Side-chain swaps in an antibody Fv against a Bacillaceae DUF4258 domain-containing protein

Target sequence: MMVLYSLHAKQRMNLRVISETEIKNALEHGRVIKTQEDGCIVVHHNRVRVVFAINQQQVTIVTVMPDKAFEKQVKRLAKKEKLTMKQATKKLKDIA

Starting Fv: VH: QVQLVQSGAEVKKPGSSVKVSCKASGGNFLNYTISWVRQAPGQGLEWMGGIILVIGSTNYAQKFQGRVTITADESTSTAYMELSSLRSEDTAVYYCARGSLVLGPFGFPVWGQGTTVTVSS VL: QSVLTQPPSVSEAPRQRVTISCSGSSSNIGSNDVNWYQQLPGKAPKLLIYYNSNRPSGVSDRFSGSKSGTSASLAISGLQSEDEADYYCAAWDSSSNTAVFGGGTQLTVL

Backbone model:
């Protein structure tokens, strides 16, 4: 059974430079940090958080977001070096 | 890494129930799916049912609906399968098997060692 | 009887190639991915192939899987005596919302 990605999730993955591999690692190894009121589940693994739902054995990725601490570092680098958020994210991933 | 250790062999009389445990170690328990698969002597593998731990959702094969109950205890990282109204044809090795949200409920990279349940009069 | 149909046995000489078929329906293999399991005598099953054709880490590239329509196939090349085992295909069945196994195929290496 395949993991499905919503259009919103795919757009967020591109914007935040988050790969399918990082999302699958979060589903496999991450820590569940909460269950939302709409029944969605949030997991955290390394620098990413993944919001997903399960319906009839089907996993759908609803959205993705970076860890808050990592996002702060990206914002600081983007401002300091006059980079887009995407450029700053890629630069921090390469240093790390 | 991830291991599944099952409870020991059981000998039961017809009409009774059996509850087999499956303790997981390694990894994050809620990320798992746990299925129960049995194998009668000289026979093939038969899926009984499974649980998606993060939501507690269970599914059972039609053949076992009403006789099987799958539960889990997160605090001890243990899944359970209880089969009631035992018959001689329930004599089998019972395996627990771990899946994941990525592999789906039917991809089982990790299996328990098996628990032999013998039903005899 | 098994929802997924496999030949009860297959045999082939060492270093040769054998295929094991698995036939299902539109509600299982036709709509869902196929997994394969190897079971050595006296042992628990071992995941051999997932998502039709992927091998887990540690599984030899002598094993390959494929799927076409409502049928799947496991191929084993370069047969070795340690390949003697029972092989099971498995898939999700959407009409019953359950997992189903094939009846198993006993492989003999001559």
């Amino acid at each position: 059974m395949m993991v499905l990605y919503s259009l919103h999730a795919k757009q967020r993955m591109n914007l935040r430079v988050i790969s399918e591999t990082e999302i699958k690692n979060a589903l496999e190894h991450g820590r569940v940090i909460k269950t939302q009121e709409d029944g969605c589940i949030v997991v955290h693994h390394n620098r990413v958080r993944v919001v997903f739902a399960i319906n009839q054995q089907q996993v759908t990725i609803v959205t993705v977001m970076p860890d808050k601490a990592f996002e702060k570092q990206v914002k600081r680098l983007a401002k300091k070096e006059k980079l887009t958020m995407k450029q700053a994210t890629k630069k921090l991933k390469d240093i790390a | 890494q991830v291991q599944l250790v099952q409870s020991g062999a059981e000998v039961k009389k017809p009409g009774s129930s059996v509850k087999v445990s499956c303790k997981a170690s390694g990894g994050n328990f809620l990320n798992y799916t746990i299925s129960w698969v049995r194998q009668a002597p000289g026979q093939g593998l038969e899926w009984m049912g499974g649980i998606i731990l993060v939501i507690g959702s269970t599914n059972y094969a039609q053949k076992f609906q009403g006789r099987v109950t799958i539960t889990a205890d997160e605090s001890t990282s243990t899944a359970y399968m209880e089969l009631s109204s035992l018959r001689s044809e329930d004599t089998a090795v019972y395996y627990c098997a771990r899946g994941s949200l990525v592999l789906g409920p039917f991809g089982f990279p990790v299996w328990g060692q098996g628990t032999t349940v013998t039903v005899s009069s | 009887q098994s929802v997924l149909t496999q030949p009860p046995s297959v045999s082939e000489a060492p270093r040769q190639r054998v295929t094991i078929s698995c036939s299902g329906s539109s509600s299982n293999i036709g709509s869902n991915d196929v997994n394969w399991y190897q079971q050595l005598p006296g042992k628990a099953p071992k995941l051999l192939i997932y998502y039709n054709s992927n091998r887990p880490s540690g599984v030899s590239d002598r094993f390959s899987g494929s799927k076409s329509g409502t049928s799947a196939s496991l191929a084993i090349s370069g047969l070795q005596s340690e390949d003697e085992a029972d092989y099971y295909c498995a898939a999700w069945d959407s009409s019953s919302n359950t997992a189903v196994f094939g009846g198993g195929t006993q492989l003999t290496v001559l």

The site on the target combined a helical stretch (Lys24 and Ala26 to His29), a patch of strands (Arg31, Val32, Thr35, Ile41, Phe52, Ile54, Val59) and loops at the N-terminus, Gly30, Gln56 and Gln57. Antibody residues are marked HC or LC for heavy or light chain and numbered sequentially along each, and unmarked residues are the target's. All structures and binding effects here were computed, and none was measured.

In the starting model, CDR-H1 hydrogen-bonded to the target backbone from Glu28 to Gly30, and CDR-H2 lay against the hydrophobic strands. CDR-H3 reached both helix and strands, with HC Arg98 forming a salt bridge to Glu28. The light chain met Met1 and Gln57. This Fv was the first working design.

Round 1 combined HC Ser100Gly and HC Pro109Tyr in CDR-H3 with LC Trp92Ser in CDR-L3, and scored far below the start. HC Ser100 had hydrogen-bonded to Glu28 and LC Trp92 had rested against Met1 and Gln57, while HC Pro109 had no consistent contact. The variant could not be placed reliably on the target. Losing a hydroxyl and a broad ring together was a plausible cause.

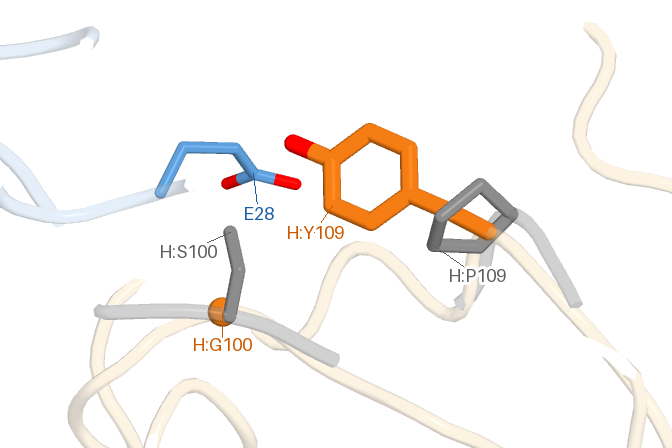
HC Pro109Tyr and HC Ser100Gly overlaid on the earlier pose with target Glu28, old side chains in gray, new ones in orange and target residues in blue. Each close-up shows one of several predicted models, with close polar atoms joined by dashes; a bond that most other predictions lack is treated as absent in the text.

Round 2, HC Asn28Ser, HC Leu30Ser and HC Pro105His, was predicted to destabilize the complex severely. The two CDR-H1 residues had bonded to the backbone of His29 and Gly30 and covered Val32, respectively, and the proline had lain against Met1 and Gln57. No dependable binding mode emerged. The serines may have been too short for those jobs, though the histidine could also have contributed.

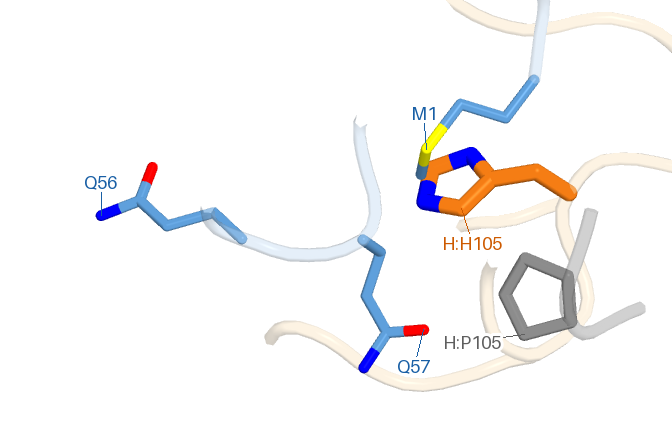
HC Pro105His overlaid on the earlier pose, with target Met1, Gln56 and Gln57.

Round 3 tried HC Leu30Asp, HC Ser100Gly and HC Leu103Arg, and ranked much lower. It put a charge where leucine had covered Val32, removed the hydroxyl that bonded to Glu28, and added another charge at a CDR-H3 position without a regular partner. The model left the complex unresolved, and the blame could not be divided.

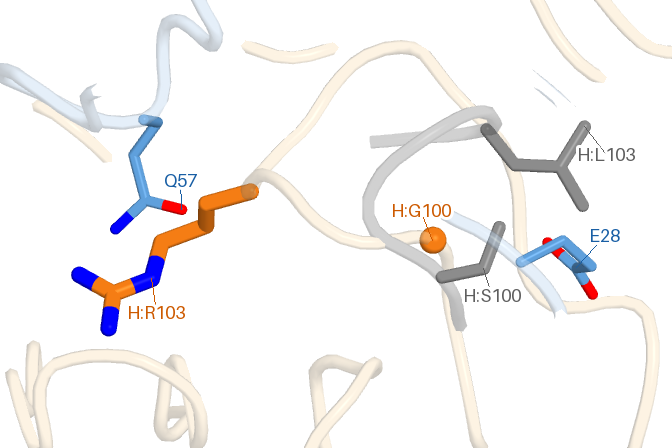
HC Leu103Arg and HC Ser100Gly overlaid on the earlier pose, with target Glu28 and Gln57.

In round 4, HC Asn31Ser alone was predicted to be harmful. The asparagine had leaned on Glu28 and hydrogen-bonded to the backbone there and at Gly30, and with serine the placement became uncertain. An amide reaches farther than a serine hydroxyl and offers more bonding groups, which probably suited this exposed backbone.

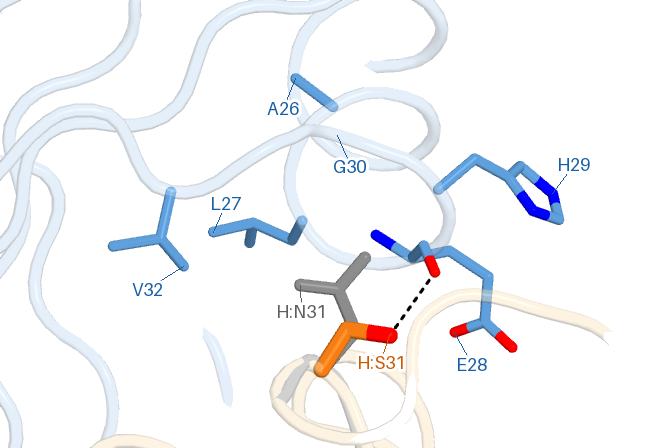
HC Asn31Ser with target Ala26 to Gly30 and Val32.

Round 5 brought HC Leu30Ala, HC Leu101Tyr and HC Pro105Ser, and scored well below the working design. HC Leu101 had sat among Leu27, Phe52 and Val59, a greasy pocket where a tyrosine hydroxyl might lack a partner. The other swaps trimmed the side chains facing Val32, Met1 and Gln57. There was no trustworthy structure to tell these effects apart.

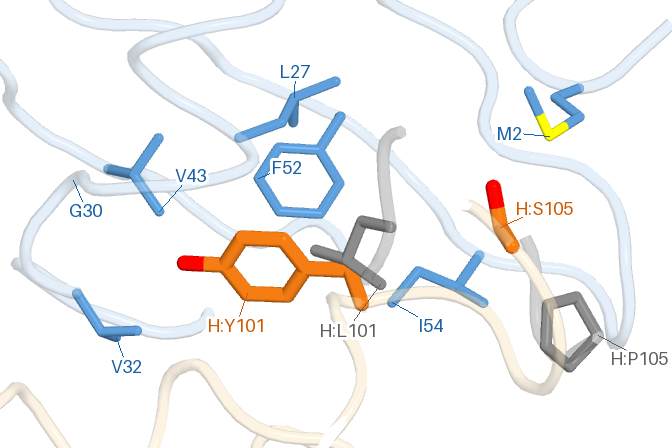
HC Leu101Tyr and HC Pro105Ser with target residues including Leu27, Phe52 and Ile54.

Round 6 tested HC Leu30Tyr by itself, and it ranked lower. Leucine had fitted against Val32, whereas the tyrosine variant found no convincing orientation. A rigid ring was perhaps a poorer match for that small hydrophobic spot than a flexible aliphatic chain.

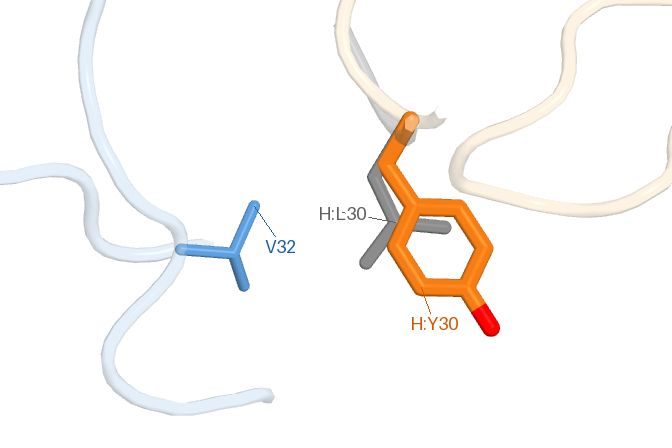
HC Leu30Tyr with target Val32.

Round 7, HC Pro105Leu, was predicted to stabilize the complex, and became the working design. Proline had contacted Met1 and Gln57, yet leucine only grazed Gln57, so local packing did not explain the gain. Elsewhere, HC Asn28 settled against Gly30 and Arg31, and HC Asn31 traded its backbone bond at Glu28 for one at Ala26. HC Ile52 left Gln57 and HC Leu101 left Val59. Removing proline's backbone constraint may have let CDR-H3, and with it the whole Fv, reseat.

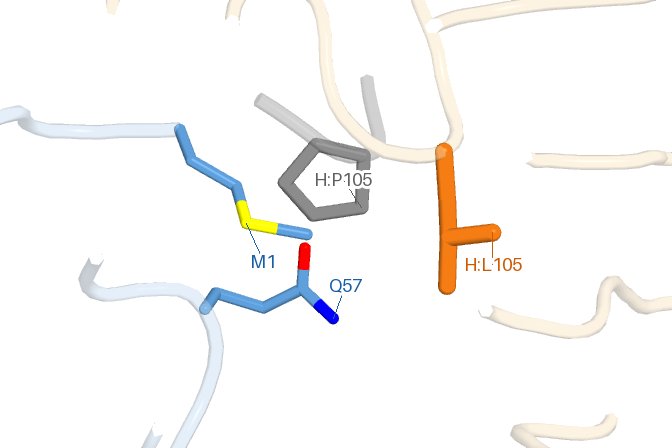
HC Pro105Leu with target Met1 and Gln57.

Round 8 reversed that swap with HC Leu105Pro and added HC Gly107Ser and HC Pro109Ala, scoring below the working design. Proline lay against Gln57 again, while the other two positions stayed clear of the target. HC Asn31 returned to Glu28, HC Leu101 regained Val59, and HC Asn28 lost its packing against Gly30 and Arg31. This drift toward the starting arrangement fitted a preference for leucine, although the reversal was not tested alone.

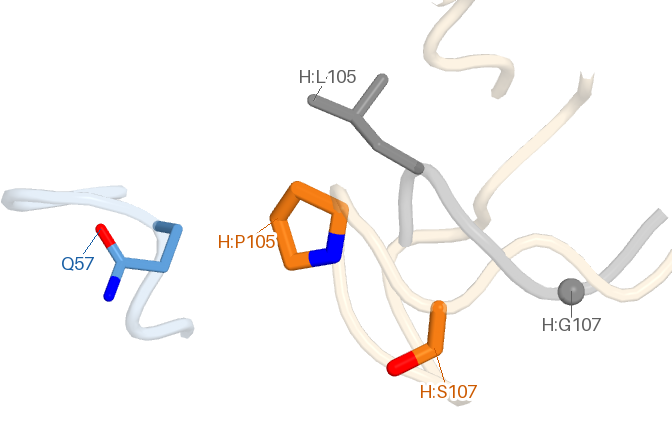
HC Leu105Pro and HC Gly107Ser with target Gln57.

In round 9, HC Asn31Tyr, HC Ile52Tyr and HC Leu103His were predicted to be very harmful. HC Asn31 had been bonding to the backbone of Ala26, Leu27 and Gly30, HC Ile52 in CDR-H2 had touched Met1 and Ile54, and HC Leu103 had only brushed Met1 and Glu28. The variant had no credible fit, possibly because the amide was gone and the rings crowded the interface.

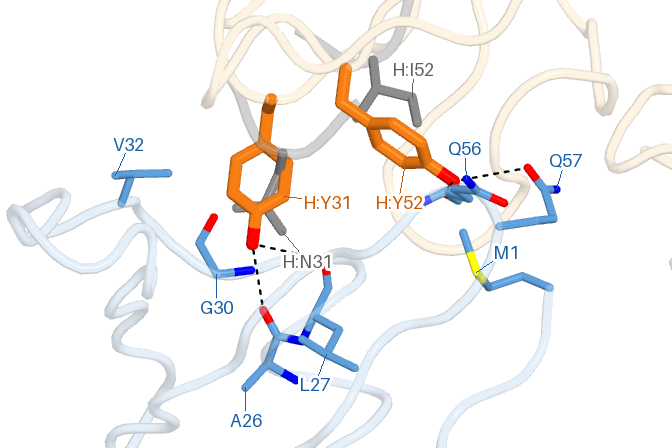
HC Asn31Tyr and HC Ile52Tyr with target residues including Ala26, Leu27, Gly30 and Met1.

Round 10, HC Asn28Asp, HC Asn31Asp and HC Ile52Leu, ranked far lower. Both asparagines had bonded to target backbone, the isoleucine had met Met1 and Ile54, and the new interface could not be defined. Aspartate keeps asparagine's shape but cannot donate a side-chain hydrogen bond to a carbonyl, and the added charges may also have repelled Glu28.

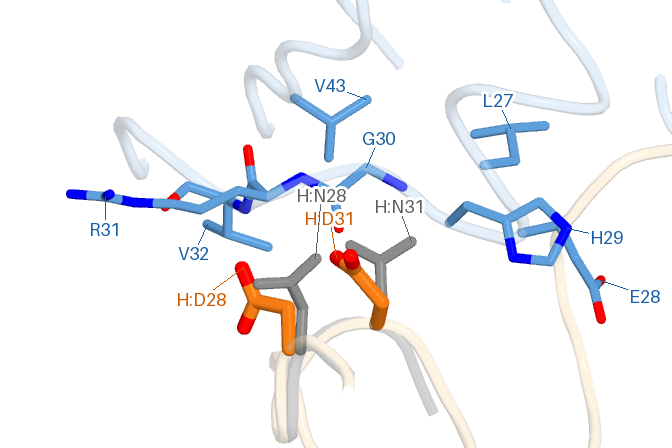
HC Asn31Asp and HC Asn28Asp overlaid on the earlier pose, with target residues including Leu27 to Val32.

For round 11, HC Tyr32Lys, HC Ile52Arg and HC Leu103Gly were predicted to destabilize the complex greatly. HC Tyr32 had no persistent contact and HC Leu103 only faint ones, so arginine against the hydrophobic Met1 and Ile54 was the obvious suspect. With the binding geometry unsettled, that remained a guess.

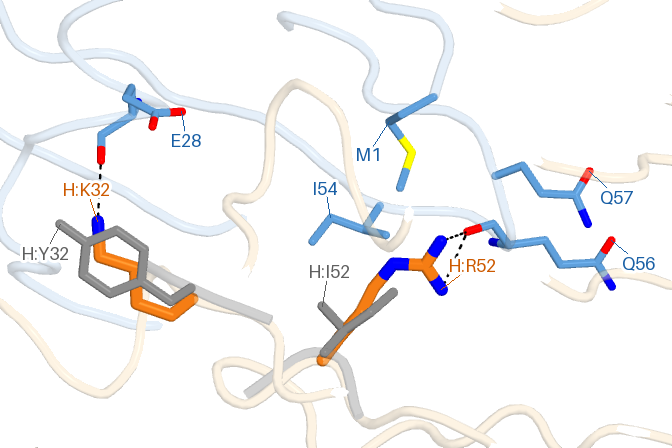
HC Ile52Arg and HC Tyr32Lys with target residues including Met1, Glu28 and Ile54.

Round 12 grouped HC Ile52Leu, HC Leu101Trp and HC Leu105His, and scored far below the working design. The old side chains had faced Met1 and Ile54, Leu27 and Phe52, and Gln57, respectively, but the variant gave no reliable complex. Tryptophan may have overfilled the pocket, though both other new residues had also appeared in earlier low-scoring sets.

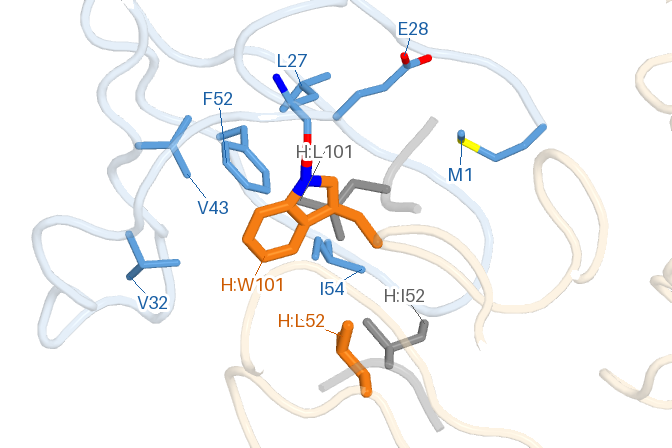
HC Leu101Trp and HC Ile52Leu with target residues including Leu27, Phe52 and Ile54.

Round 13, HC Leu30Arg, HC Ile52Ser and HC Val54Leu, ranked lower. Arginine still lay against Val32, presumably through its aliphatic stem. Serine gave up the contacts with Met1 and Ile54, and the new leucine kept Ile41 while exchanging Val32 for Phe52. HC Phe106 picked up Gln57 and LC Tyr51 picked up Met2, but backbone bonds to Ala26 and Met1 disappeared. Those losses and thinner cover over Ile54 may have outweighed the gains.

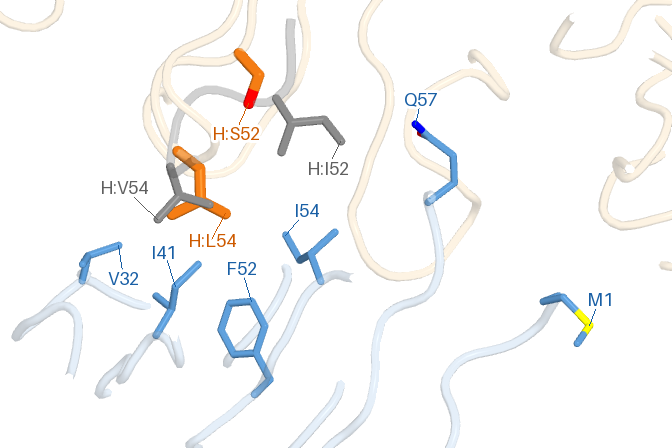
HC Val54Leu and HC Ile52Ser with target residues including Val32, Ile41, Phe52 and Ile54.

In round 14, HC Ile52Thr, HC Asn59His and HC Leu101Phe were predicted to be harmless, scoring about level, and were not kept. Phenylalanine held Leu27 and Phe52 and reached Ile54 and Val59 too. Histidine, in CDR-H2, turned a glancing contact with Gln57 into a hydrogen bond. Threonine only skimmed Ile54 and Gln57, and HC Asn28 lost its packing, so gains and losses may have cancelled.

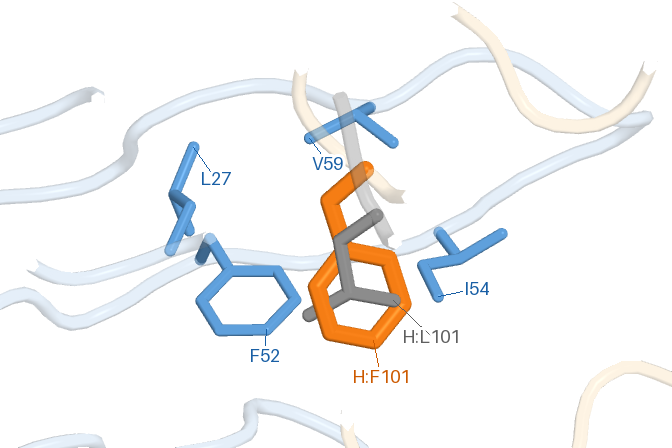
HC Leu101Phe with target Leu27, Phe52, Ile54 and Val59.

Round 15 made HC Asn28Arg, HC Thr33Ser and LC Ser94Asp, ranked higher, and became the working design. Arginine kept the backbone bond to His29, dropped the one to Gly30, and stretched along His29, Gly30 and Arg31 despite the like charge nearby. The other two positions had no lasting target contact before or after. HC Leu105 and HC Phe106 closed onto Gln57, and LC Tyr51 bonded to the Met1 backbone as HC Ile52 and HC Val102 let go of that residue. The arginine's longer reach may have helped, but no swap was isolated.

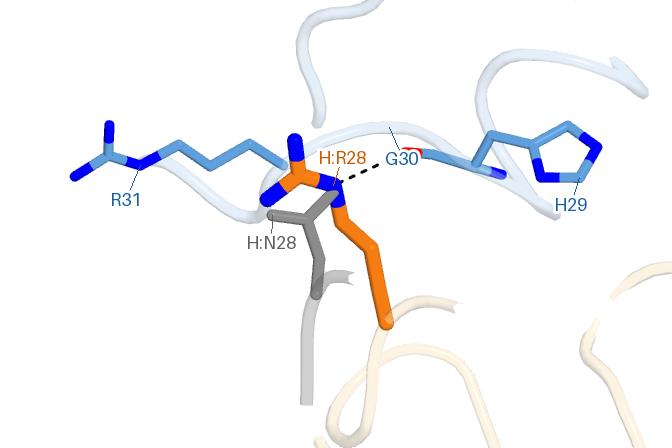
HC Asn28Arg with target His29, Gly30 and Arg31.

Round 16, HC Phe106Tyr, HC Gly107Ile and LC Asn54Glu, was predicted to stabilize the complex substantially, and was kept. Tyrosine lay against Gln57 as phenylalanine had, isoleucine added a light touch on Met1, and the CDR-L2 position stayed off the target. HC Asn31 regained its Glu28 backbone bond, HC Val102 reached Glu28 and HC Leu105 reached Val59, while LC Tyr51 lost its bond to Met1. The direct contacts hardly explained so large a gain. Replacing glycine may have steadied CDR-H3.

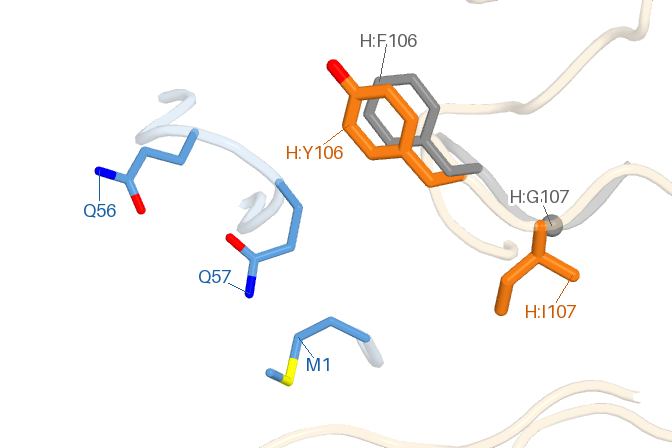
HC Phe106Tyr and HC Gly107Ile with target Met1, Gln56 and Gln57.

That design was the best overall, ranking far above the start with a confidently modelled interface. It carried HC Asn28Arg, HC Thr33Ser, HC Pro105Leu, HC Phe106Tyr, HC Gly107Ile, LC Asn54Glu and LC Ser94Asp.

Final Fv: VH: QVQLVQSGAEVKKPGSSVKVSCKASGGRFLNYSISWVRQAPGQGLEWMGGIILVIGSTNYAQKFQGRVTITADESTSTAYMELSSLRSEDTAVYYCARGSLVLGLYIFPVWGQGTTVTVSS VL: QSVLTQPPSVSEAPRQRVTISCSGSSSNIGSNDVNWYQQLPGKAPKLLIYYNSERPSGVSDRFSGSKSGTSASLAISGLQSEDEADYYCAAWDDSSNTAVFGGGTQLTVL

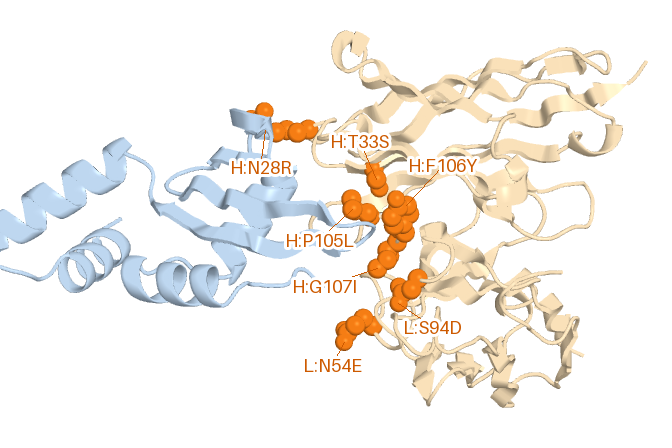
The whole final complex, with the target in pale blue, the Fv in pale orange and side chains that differ from the start as orange spheres.

For this target, the predictions favored hydrogen-bond donors along the backbone from Leu27 to Gly30, namely asparagine at HC 31 and arginine or asparagine at HC 28. They favored aliphatic cover for the hydrophobic patch: HC Leu30 on Val32, HC Ile52 on Ile54, HC Val54 and HC Ile55 on Ile41, and HC Leu101 and HC Val102 around Leu27. Phenylalanine at HC 101 appeared tolerable. Leucine was preferred to proline at HC 105, and in the final model it surrounded Gln57 together with HC Tyr106, LC Trp92 and LC Asn32, while LC Tyr51 covered the N-terminus.

The clearest things to avoid were serine at HC 31 and tyrosine at HC 30, each predicted to be harmful alone. Judging only from combined swaps, the predictions also disfavored aspartates in CDR-H1, glycine at HC 100, tyrosine or tryptophan at HC 101, and bulky, charged or very small residues at HC 52.